The surface this binder covers is a helix–loop patch on the target. From one helix come K24 and I25, with acidic E27 in the loop just after it. Beside them lies a second loop with D81 and T82, which runs into a helix carrying P84 and Q87. The patch therefore mixes greasy spots (I25, P84) with negative charge (E27, D81). The target is a thiol-disulfide oxidoreductase from a Halobacteriovoraceae bacterium, and the chain shown may be one domain of it.

Target: MKKGKILYDSYCKVCNLEIEHYKKIDENNFFEYVDIMGEGFEAKAYNLKTEQVHKYFHVINNENQILIGVDAFAYIWNQLDTFPILQRMYHNKIGNLILNLGYKFFVRFRKYLPRKKCDDNYCNI

The binder is a nanobody, numbered here straight along its chain rather than by an antibody scheme.

Starting binder: QVQLVESGGGLVQAEGSLRLSCLVSGDLFGIGHPGWYRQAPGKQREFVARIGFLGPNLYADSVRGRFTISKDNSKKTLYLQMGSLQPEDTAVYYCRLISFLDYWGQGTQVTVSS

Predicted structure:
């Protein structure tokens, strides 16, 4: 079975807590975890623009389809069988709207969240 | 505060059966990922089984079909029914709860003789 790919920002401290939870429960290694802040990362290898991968959360599913934002999180939750309340919210029309609004809020204000110290020009957003 | 206490380990003959129990103190039993891991002498700790939330229970390939994980929410107890035991199943078995924090029991020895 083809592995899914999670494109994550290792400099976002809050994001890393969530990614570490996924790594702990991903016993069968369903996902490859790709650090977009890592040396050698190239967004174009995934048919994505650098600006987009830093702005939005991306997952590539096992059918090589690109999922973004809440859809990306929901795919992870389903595959790893975690956060069942959030999974149910995602499939509810009103719950899905709430999740998407919350994600837009997060994207708008994430610059105020704790980040790792930037040592050079690799912190381009 | 969460504590995990394993019991039910011991010596068993090959092809035998054994049932492990893990009592989980605290209220994280329903929101974490309770499961079993094992560590044979000289080897890395490995996944055995985990209770599913919305999906089925998850098993390592080496134990699928022989081991059955279950839980009793009223007793806050996790079980591992081990059948068709082989000497390769000899290990210290650990109860684990993955949540916001990562909790481990102290382990219970299972020894399978020929």
């Amino acid at each position: 079975m083809k592995k899914g790919k999670i494109l994550y920002d290792s400099y976002c401290k809050v994001c890393n807590l969530e990614i570490e939870h996924y790594k702990k429960i991903d016993e069968n290694n369903f996902f490859e975890y790709v650090d977009i802040m890592g040396e050698g990362f190239e967004a174009k290898a995934y048919n994505l623009k650098t600006e987009q991968v830093h702005k939005y959360f991306h997952v590539i599913n096992n059918e090589n389809q690109i999922l973004i934002g809440v859809d990306a999180f929901a795919y992870i939750w389903n595959q790893l069988d975690t956060f069942p309340i959030l999974q149910r919210m995602y499939h509810n029309k009103i719950g899905n709207l709430i999740l998407n609004l919350g994600y837009k809020f997060f994207v708008r204000f994430r610059k105020y969240l704790p980040r790792k110290k930037c040592d050079d020009n690799y912190c381009n957003i | 505060q969460v504590q995990l206490v394993e019991s039910g380990g011991g010596l068993v003959q090959a092809e035998g059966s054994l049932r492990l129990s893990c009592l989980v103190s605290g209220d994280l039993f329903g929101i974490g990922h309770p499961g079993w891991y094992r560590q044979a002498p000289g080897k890395q700790r490995e996944f055995v089984a985990r209770i599913g939330f919305l999906g089925p229970n998850l098993y390592a390939d080496s134990v699928r079909g022989r081991f059955t994980i279950s839980k009793d929410n009223s007793k806050k107890t996790l079980y591992l029914q081990m059948g068709s035991l082989q000497p390769e199943d000899t290990a210290v078995y650990y109860c684990r709860l993955i949540s916001f924090l990562d909790y481990w029991g102290q382990g219970t020895q299972v020894t399978v003789s020929s």

Every structure and every outcome below comes from a prediction model, not an experiment, and real binding may differ.

In the starting model, CDR2 does much of the work. The side chain of R50 hydrogen-bonds to the backbone of I25 and forms a salt bridge with E27. The backbones of F53, L54 and G55 all hydrogen-bond to D81, while the F53 and L54 side chains pack against P84. L58, Y37 and F47 cover E27, H33 meets I25 and T82, and I98 in CDR3 rests on K24 and I25. This design is the first incumbent, the design each mutant is compared with.

## W at 53 with D at 55

What happens when CDR2 takes two mutations at once, F to W at position 53 and G to D at position 55?

The mutant comes out behind in the prediction, and the incumbent stays. Originally F53 packs on D81 and P84, and both residues offer backbone hydrogen bonds to D81. The model no longer places the mutant with confidence, so its new contacts can't be read. One plausible inference is that D55 brings a negative charge close to D81, which is also negative, but the pair alone can't show which mutation matters.

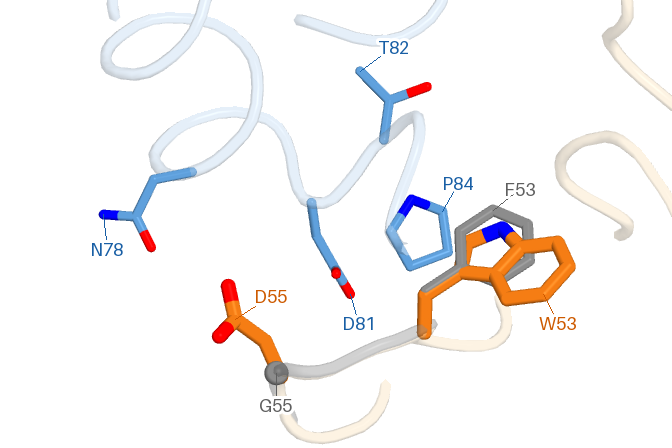
F to W at position 53 and G to D at position 55, with the old side chains gray, the new ones orange and target residues N78, D81, T82 and P84 blue. In every panel, a dashed line is a polar contact in that particular model; some don't hold up in repeat predictions, and the text doesn't count them.

## P at 54 with G at 58

How does the incumbent respond to L to P at position 54 and L to G at position 58, again both in CDR2?

Predicted binding is much weaker, so the incumbent is kept. L54 normally packs on P84 and Q87 and gives D81 a backbone hydrogen bond, while L58 packs on E27. With both replaced, no reliable placement emerges. Two greasy side chains are lost together, and proline also lacks the backbone hydrogen that other residues can donate. Either change could plausibly hurt, and their shares remain unknown.

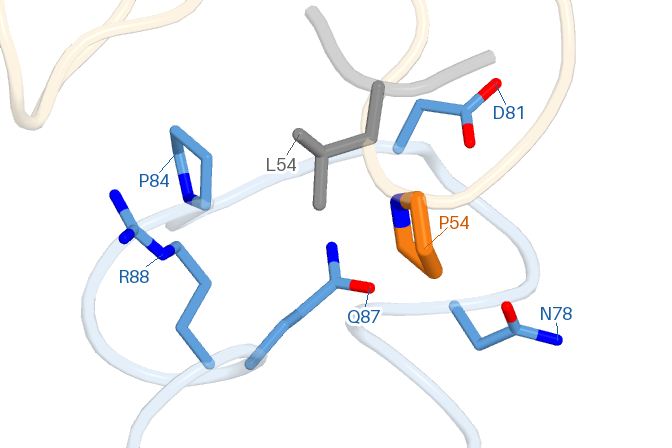
L to P at position 54, near target residues N78, D81, P84, Q87 and R88.

## S at 54

What does a single mutation at the same spot do, L to S at position 54?

This mutant is expected to be a weaker binder, and the incumbent holds. The leucine it replaces sits against P84 and Q87. The model gives no trustworthy pose for the mutant, so the loss can't be traced contact by contact. The likely reason is that serine is small and polar, and so offers little to cover a greasy proline.

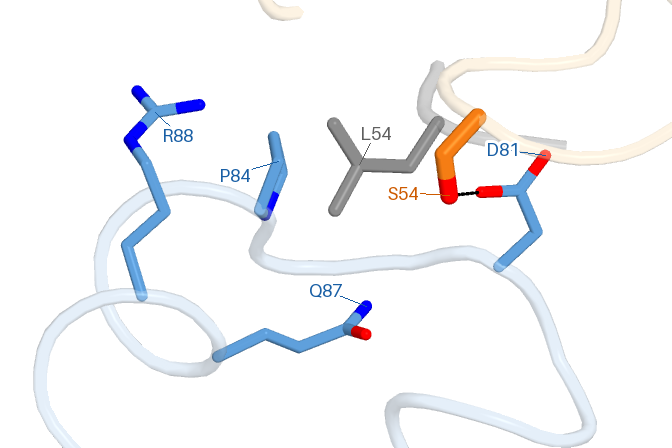
L to S at position 54, near target residues D81, P84, Q87 and R88.

## Q at 55

Position 55 in CDR2 holds glycine, which has no side chain. What does G to Q at position 55 do?

The mutation is predicted to be beneficial, and the mutant becomes the new incumbent. The backbone hydrogen bond to D81 survives. The new side chain adds a hydrogen bond to the backbone of N78 and packs on D81. Glutamine is polar, uncharged and fairly long, which probably lets it reach a partner that glycine can't, without placing a negative charge beside D81.

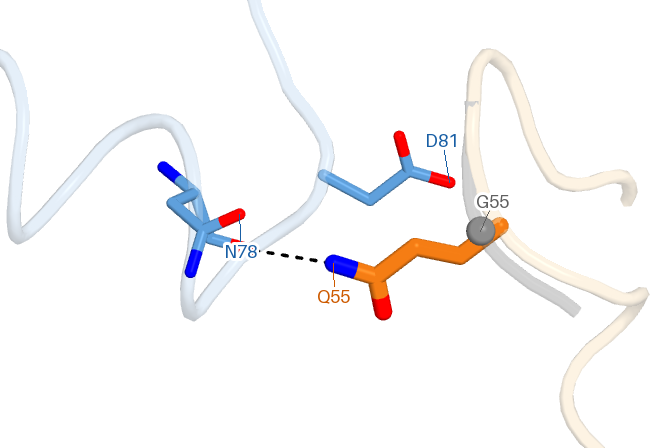
G to Q at position 55, near target residues N78 and D81.

## W at 53

With Q55 in place, how does F to W at position 53 fare by itself?

It is predicted to be neutral: the mutant ranks about level with the incumbent, which stays. W53 keeps the backbone hydrogen bond to D81 and the packing on P84, though the side chain no longer packs on D81. Both residues are large aromatics, so either can probably cover the proline. This also hints that D55 was the costlier half of the earlier pair, although that pair was tried without Q55.

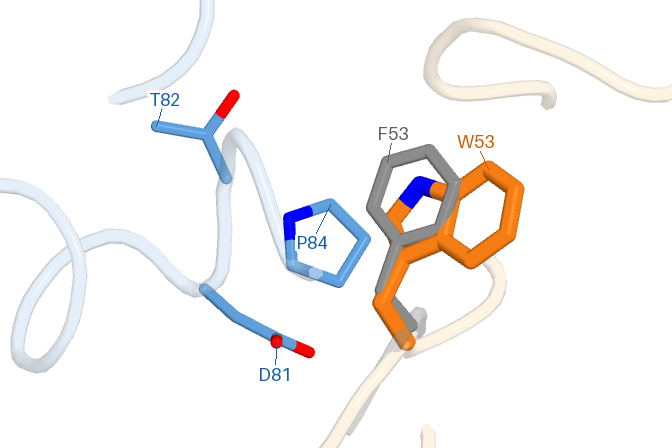
F to W at position 53, near target residues D81, T82 and P84.

## K at 53 with Q at 102

What follows from F to K at position 53 in CDR2, combined with D to Q at position 102 in CDR3?

The mutant falls far behind in the prediction, and the incumbent remains. F53 had packed on D81 and P84, while D102 only brushed K24. The model can't settle the mutant on the target, so neither new side chain has readable contacts. Lysine does lack the aromatic surface that phenylalanine and tryptophan share, which may matter against P84. The contribution of Q102 can't be separated.

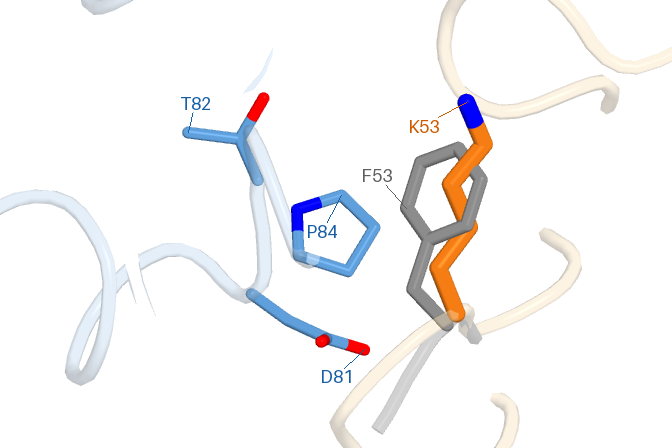
F to K at position 53, with the mutant laid onto the incumbent's pose, near target residues D81, T82 and P84.

## N at 54 with T at 55

Can neighboring CDR2 positions take L to N at position 54 and Q to T at position 55?

The pair is expected to reduce affinity greatly, so the incumbent stays. Both backbones still hydrogen-bond to D81, and T55 adds a side-chain hydrogen bond to the same residue. What disappears is the L54 packing on P84 and Q87, along with the Q55 bond to the backbone of N78. The likely lesson is that extra polar contact with D81 doesn't make up for those losses, though the two mutations aren't tested apart.

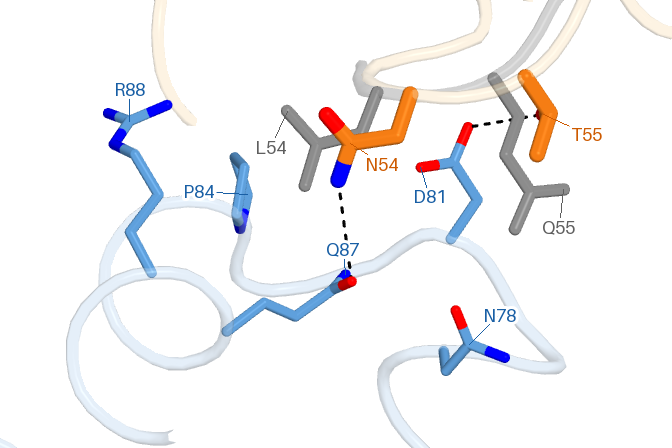
L to N at position 54 and Q to T at position 55, near target residues N78, D81, P84, Q87 and R88.

## L at 50

R50 sits at the start of CDR2. What does R to L at position 50 do?

It is predicted to be strongly deleterious, and the incumbent is unchanged. The arginine bonds to the backbone of I25, packs on that residue and pairs with the negative charge of E27. Leucine can do neither of the polar jobs. In the model the binder moves to a different pose, where L50 packs on I66 instead. The lost positive charge is a reasonable explanation for the shift.

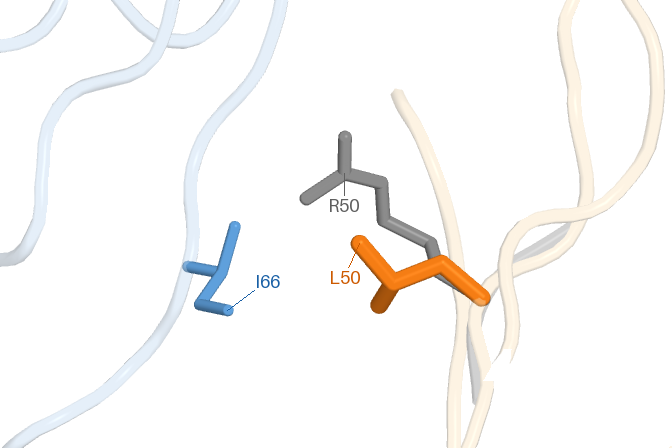
R to L at position 50, with the old binder laid onto the new pose, near target residue I66.

## N at 58

At the far end of CDR2, what is the effect of L to N at position 58?

Predicted binding is weaker, and the incumbent keeps its place. L58 packs on E27, whereas N58 makes only slight contact with N28. Asparagine is polar and probably gives poorer cover than leucine, which can lie along the carbon part of the glutamate side chain.

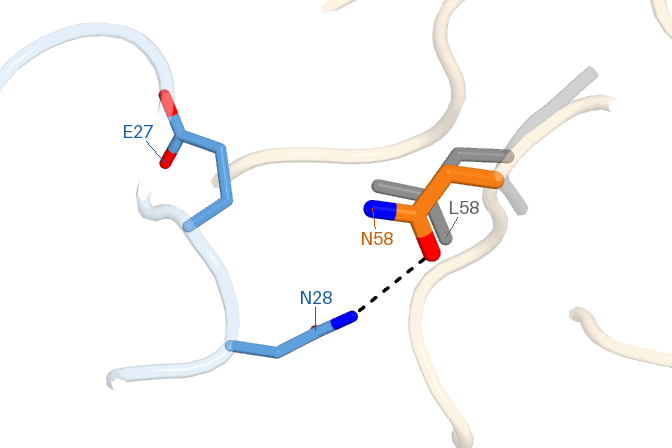
L to N at position 58, near target residues E27 and N28.

## A at 52 with S at 100

What if G to A at position 52 in CDR2 comes with F to S at position 100 in CDR3?

This mutant is expected to bind less well than the incumbent, which carries on. The contacts explain little. Residue 52 grazes D81 before and after, and residue 100 has no lasting contact with the target in either model. The one recorded loss is next door, where Q55 gives up its backbone hydrogen bond to D81. Which mutation causes that is unclear.

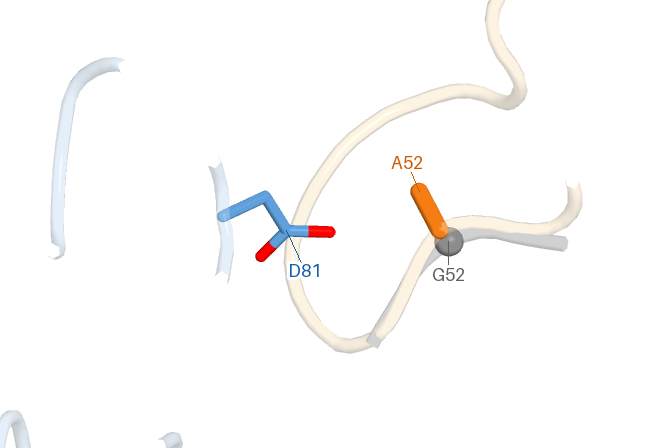
G to A at position 52, near target residue D81.

## D at 54 with N at 98

How does the design cope with L to D at position 54 in CDR2 and I to N at position 98 in CDR3?

It comes out far behind in the prediction, leaving the incumbent in place. Before the change, L54 covers P84 and Q87, and I98 packs on K24 and I25. Afterwards the model has no dependable pose to offer. Both mutations swap a greasy side chain for a polar or charged one, a likely handicap at these contacts, but the blame can't be divided.

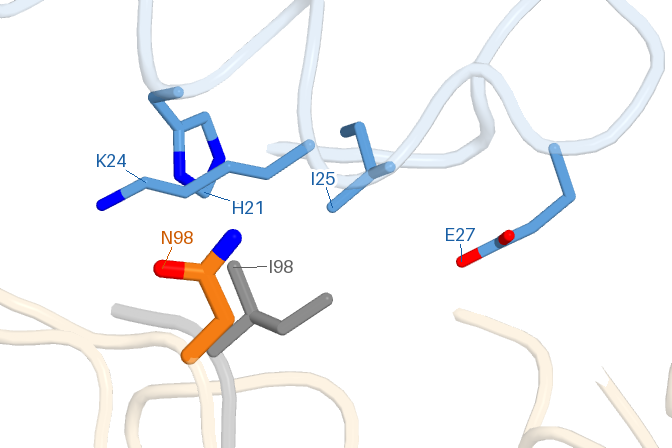
I to N at position 98, with the mutant laid onto the incumbent's pose, near target residues H21, K24, I25 and E27.

## T at 31 with F at 99

What comes of I to T at position 31 in CDR1 together with S to F at position 99 in CDR3?

The mutant is predicted to be a stronger binder and becomes the incumbent. Residue 31 has no steady target contact in either version. Residue 99 goes from grazing H21 to lightly touching H21 and F83. The larger gain is at its neighbor: F100 now packs on E18 and H21, and its backbone hydrogen-bonds to H21. The added aromatic bulk at 99 may help settle F100 there, but T31 can't be ruled out as a contributor.

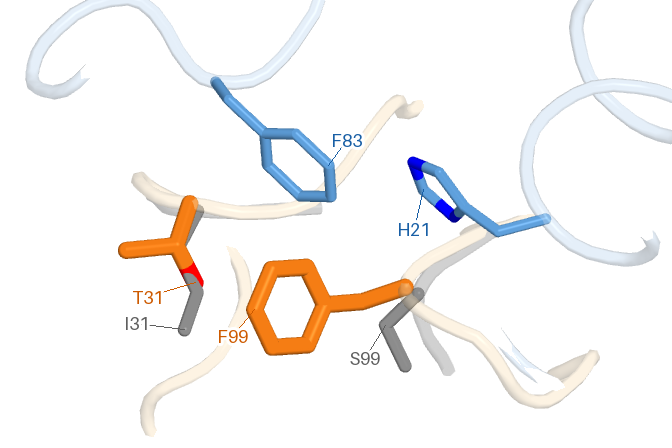
S to F at position 99 and I to T at position 31, near target residues H21 and F83.

## W at 100

F100 now lies among L17, E18, H21 and F83. What does a larger aromatic do, F to W at position 100?

The mutation is predicted to be deleterious, and the incumbent stays. W100 still packs on H21 and F83 and keeps its backbone hydrogen bond to K24. It loses L17, E18 and the backbone bond to H21, and D102 stops packing on K24. Tryptophan is probably too bulky to settle as phenylalanine does.

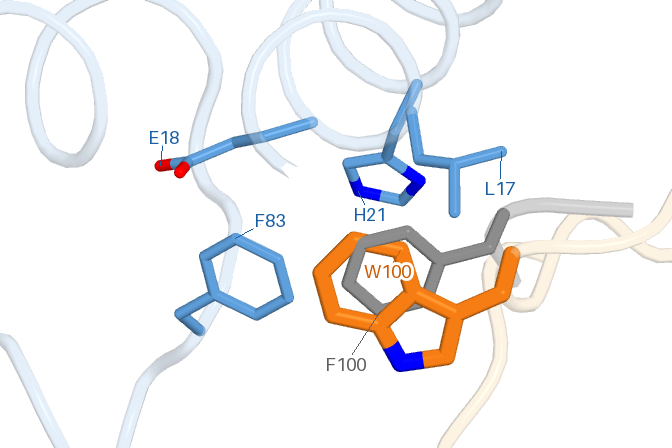
F to W at position 100, near target residues L17, E18, H21 and F83.

## Y at 31 with I at 53

What do T to Y at position 31 in CDR1 and F to I at position 53 in CDR2 do together?

Predicted binding is much weaker, so the incumbent remains. Locally, little seems wrong: Y31 has no steady target contact, I53 still packs on P84 and keeps its backbone bond to D81, and Q55 gains a hydrogen bond to N78. The damage appears in CDR3, where F100 loses its packing on E18 and H21 and its backbone bond to H21. The contacts don't reveal which mutation is behind this.

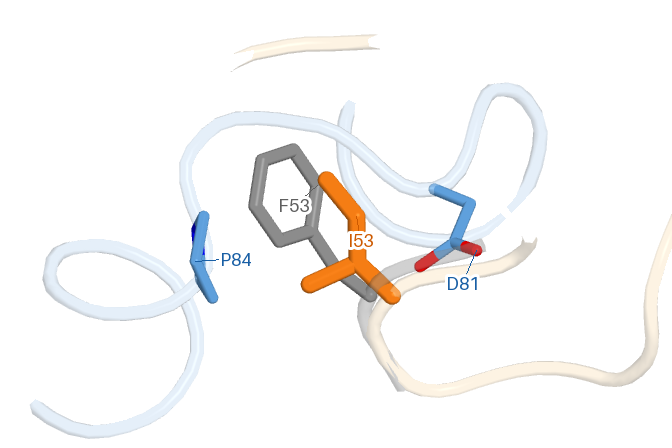
F to I at position 53, near target residues D81 and P84.

## N at 99

Residue 99 touches the target only lightly. What does F to N at position 99 do?

The mutant comes out behind in the prediction, and the incumbent holds. N99 has no steady contact of its own. F100 also loses its packing on E18 and its backbone bond to H21, and D102 lets go of K24. An aromatic at 99 thus seems to support its neighbors, perhaps through bulk that the small, polar asparagine lacks.

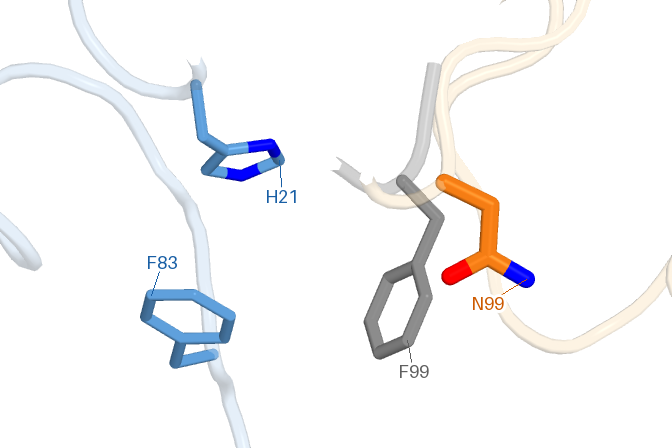
F to N at position 99, near target residues H21 and F83.

## P at 50 with V at 54

What is the result of R to P at position 50 and L to V at position 54, both in CDR2?

A large loss of affinity is expected, and the incumbent is retained. The model can't position this mutant confidently. Proline, like the leucine tried earlier at 50, has no charge to pair with E27, which is a likely cause. Valine is greasy but shorter than leucine, and its own effect stays hidden.

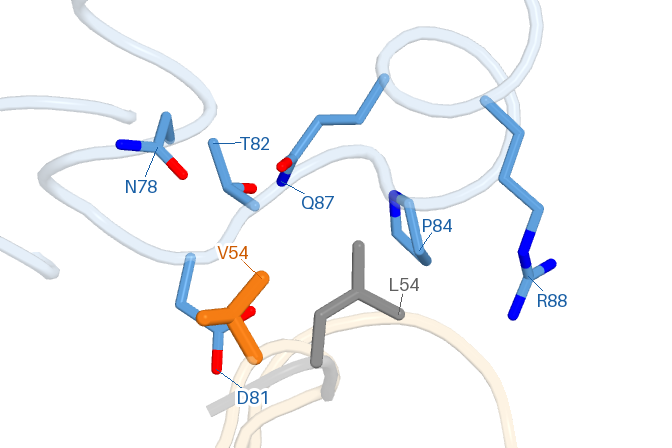
L to V at position 54, with the mutant laid onto the incumbent's pose, near target residues N78, D81, T82, P84, Q87 and R88.

## Q at 98 with M at 99

In CDR3, how do I to Q at position 98 and F to M at position 99 perform together?

The mutant is expected to be a far weaker binder, so the incumbent stands. I98 had packed on K24 and I25, with F99 lightly touching H21 and F83. No clear pose replaces them. Polar glutamine is probably a poor substitute for isoleucine against I25, but the change at 99 may share the cost.

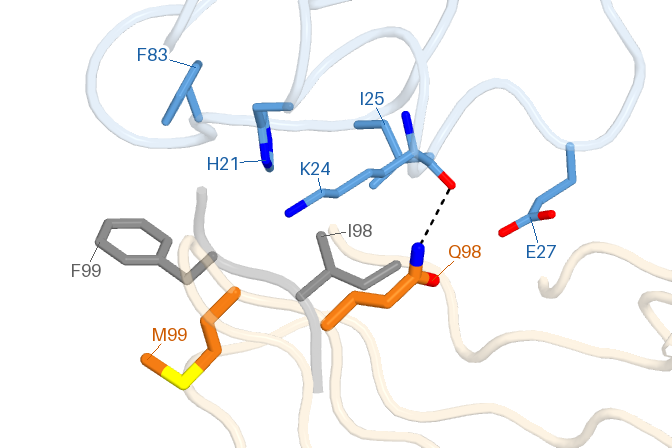
I to Q at position 98 and F to M at position 99, near target residues H21, K24, I25, E27 and F83.

## What this target wants from a binder

The overall best design carries Q55, T31 and F99. It is predicted to bind far more strongly than the starting binder, though its modelled interface is only moderately confident.

Final binder: QVQLVESGGGLVQAEGSLRLSCLVSGDLFGTGHPGWYRQAPGKQREFVARIGFLQPNLYADSVRGRFTISKDNSKKTLYLQMGSLQPEDTAVYYCRLIFFLDYWGQGTQVTVSS

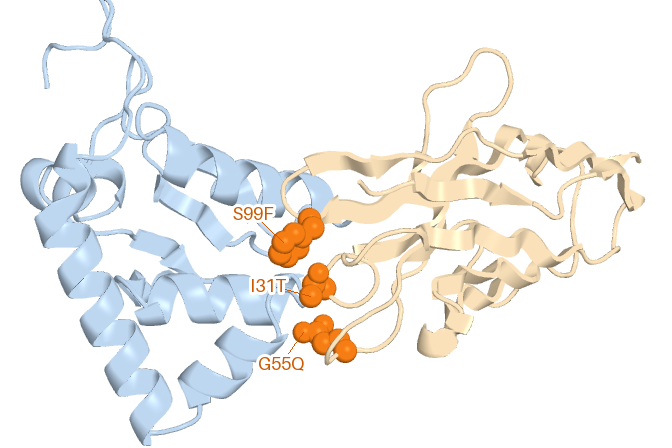
The whole final complex, with the target pale blue, the binder pale orange and the side chains that differ from the start shown as orange spheres.

The predictions favor a positive charge at 50, where arginine serves both E27 and the backbone of I25; neither uncharged replacement holds up. At 54 they favor leucine against P84 and Q87. Serine loses there by itself, and proline, asparagine, aspartate and valine all lose in company. Position 53 accepts either large aromatic, while lysine and isoleucine appear only in losing pairs.

At 55, a long, uncharged polar side chain that reaches the backbone of N78 looks best. Aspartate and threonine there are doubtful, since each was tried only alongside another mutation. Leucine suits 58, and isoleucine probably suits 98, where both polar replacements came in losing pairs.

In CDR3, phenylalanine at 100 fits the patch around L17, E18, H21 and F83 better than tryptophan, and phenylalanine at 99 seems to help hold it there. The role of T31 remains open. Overall, the predictions advise against removing the charge at 50, trading greasy cover for polar groups at 54 or 58, and, more tentatively, putting negative charge near D81.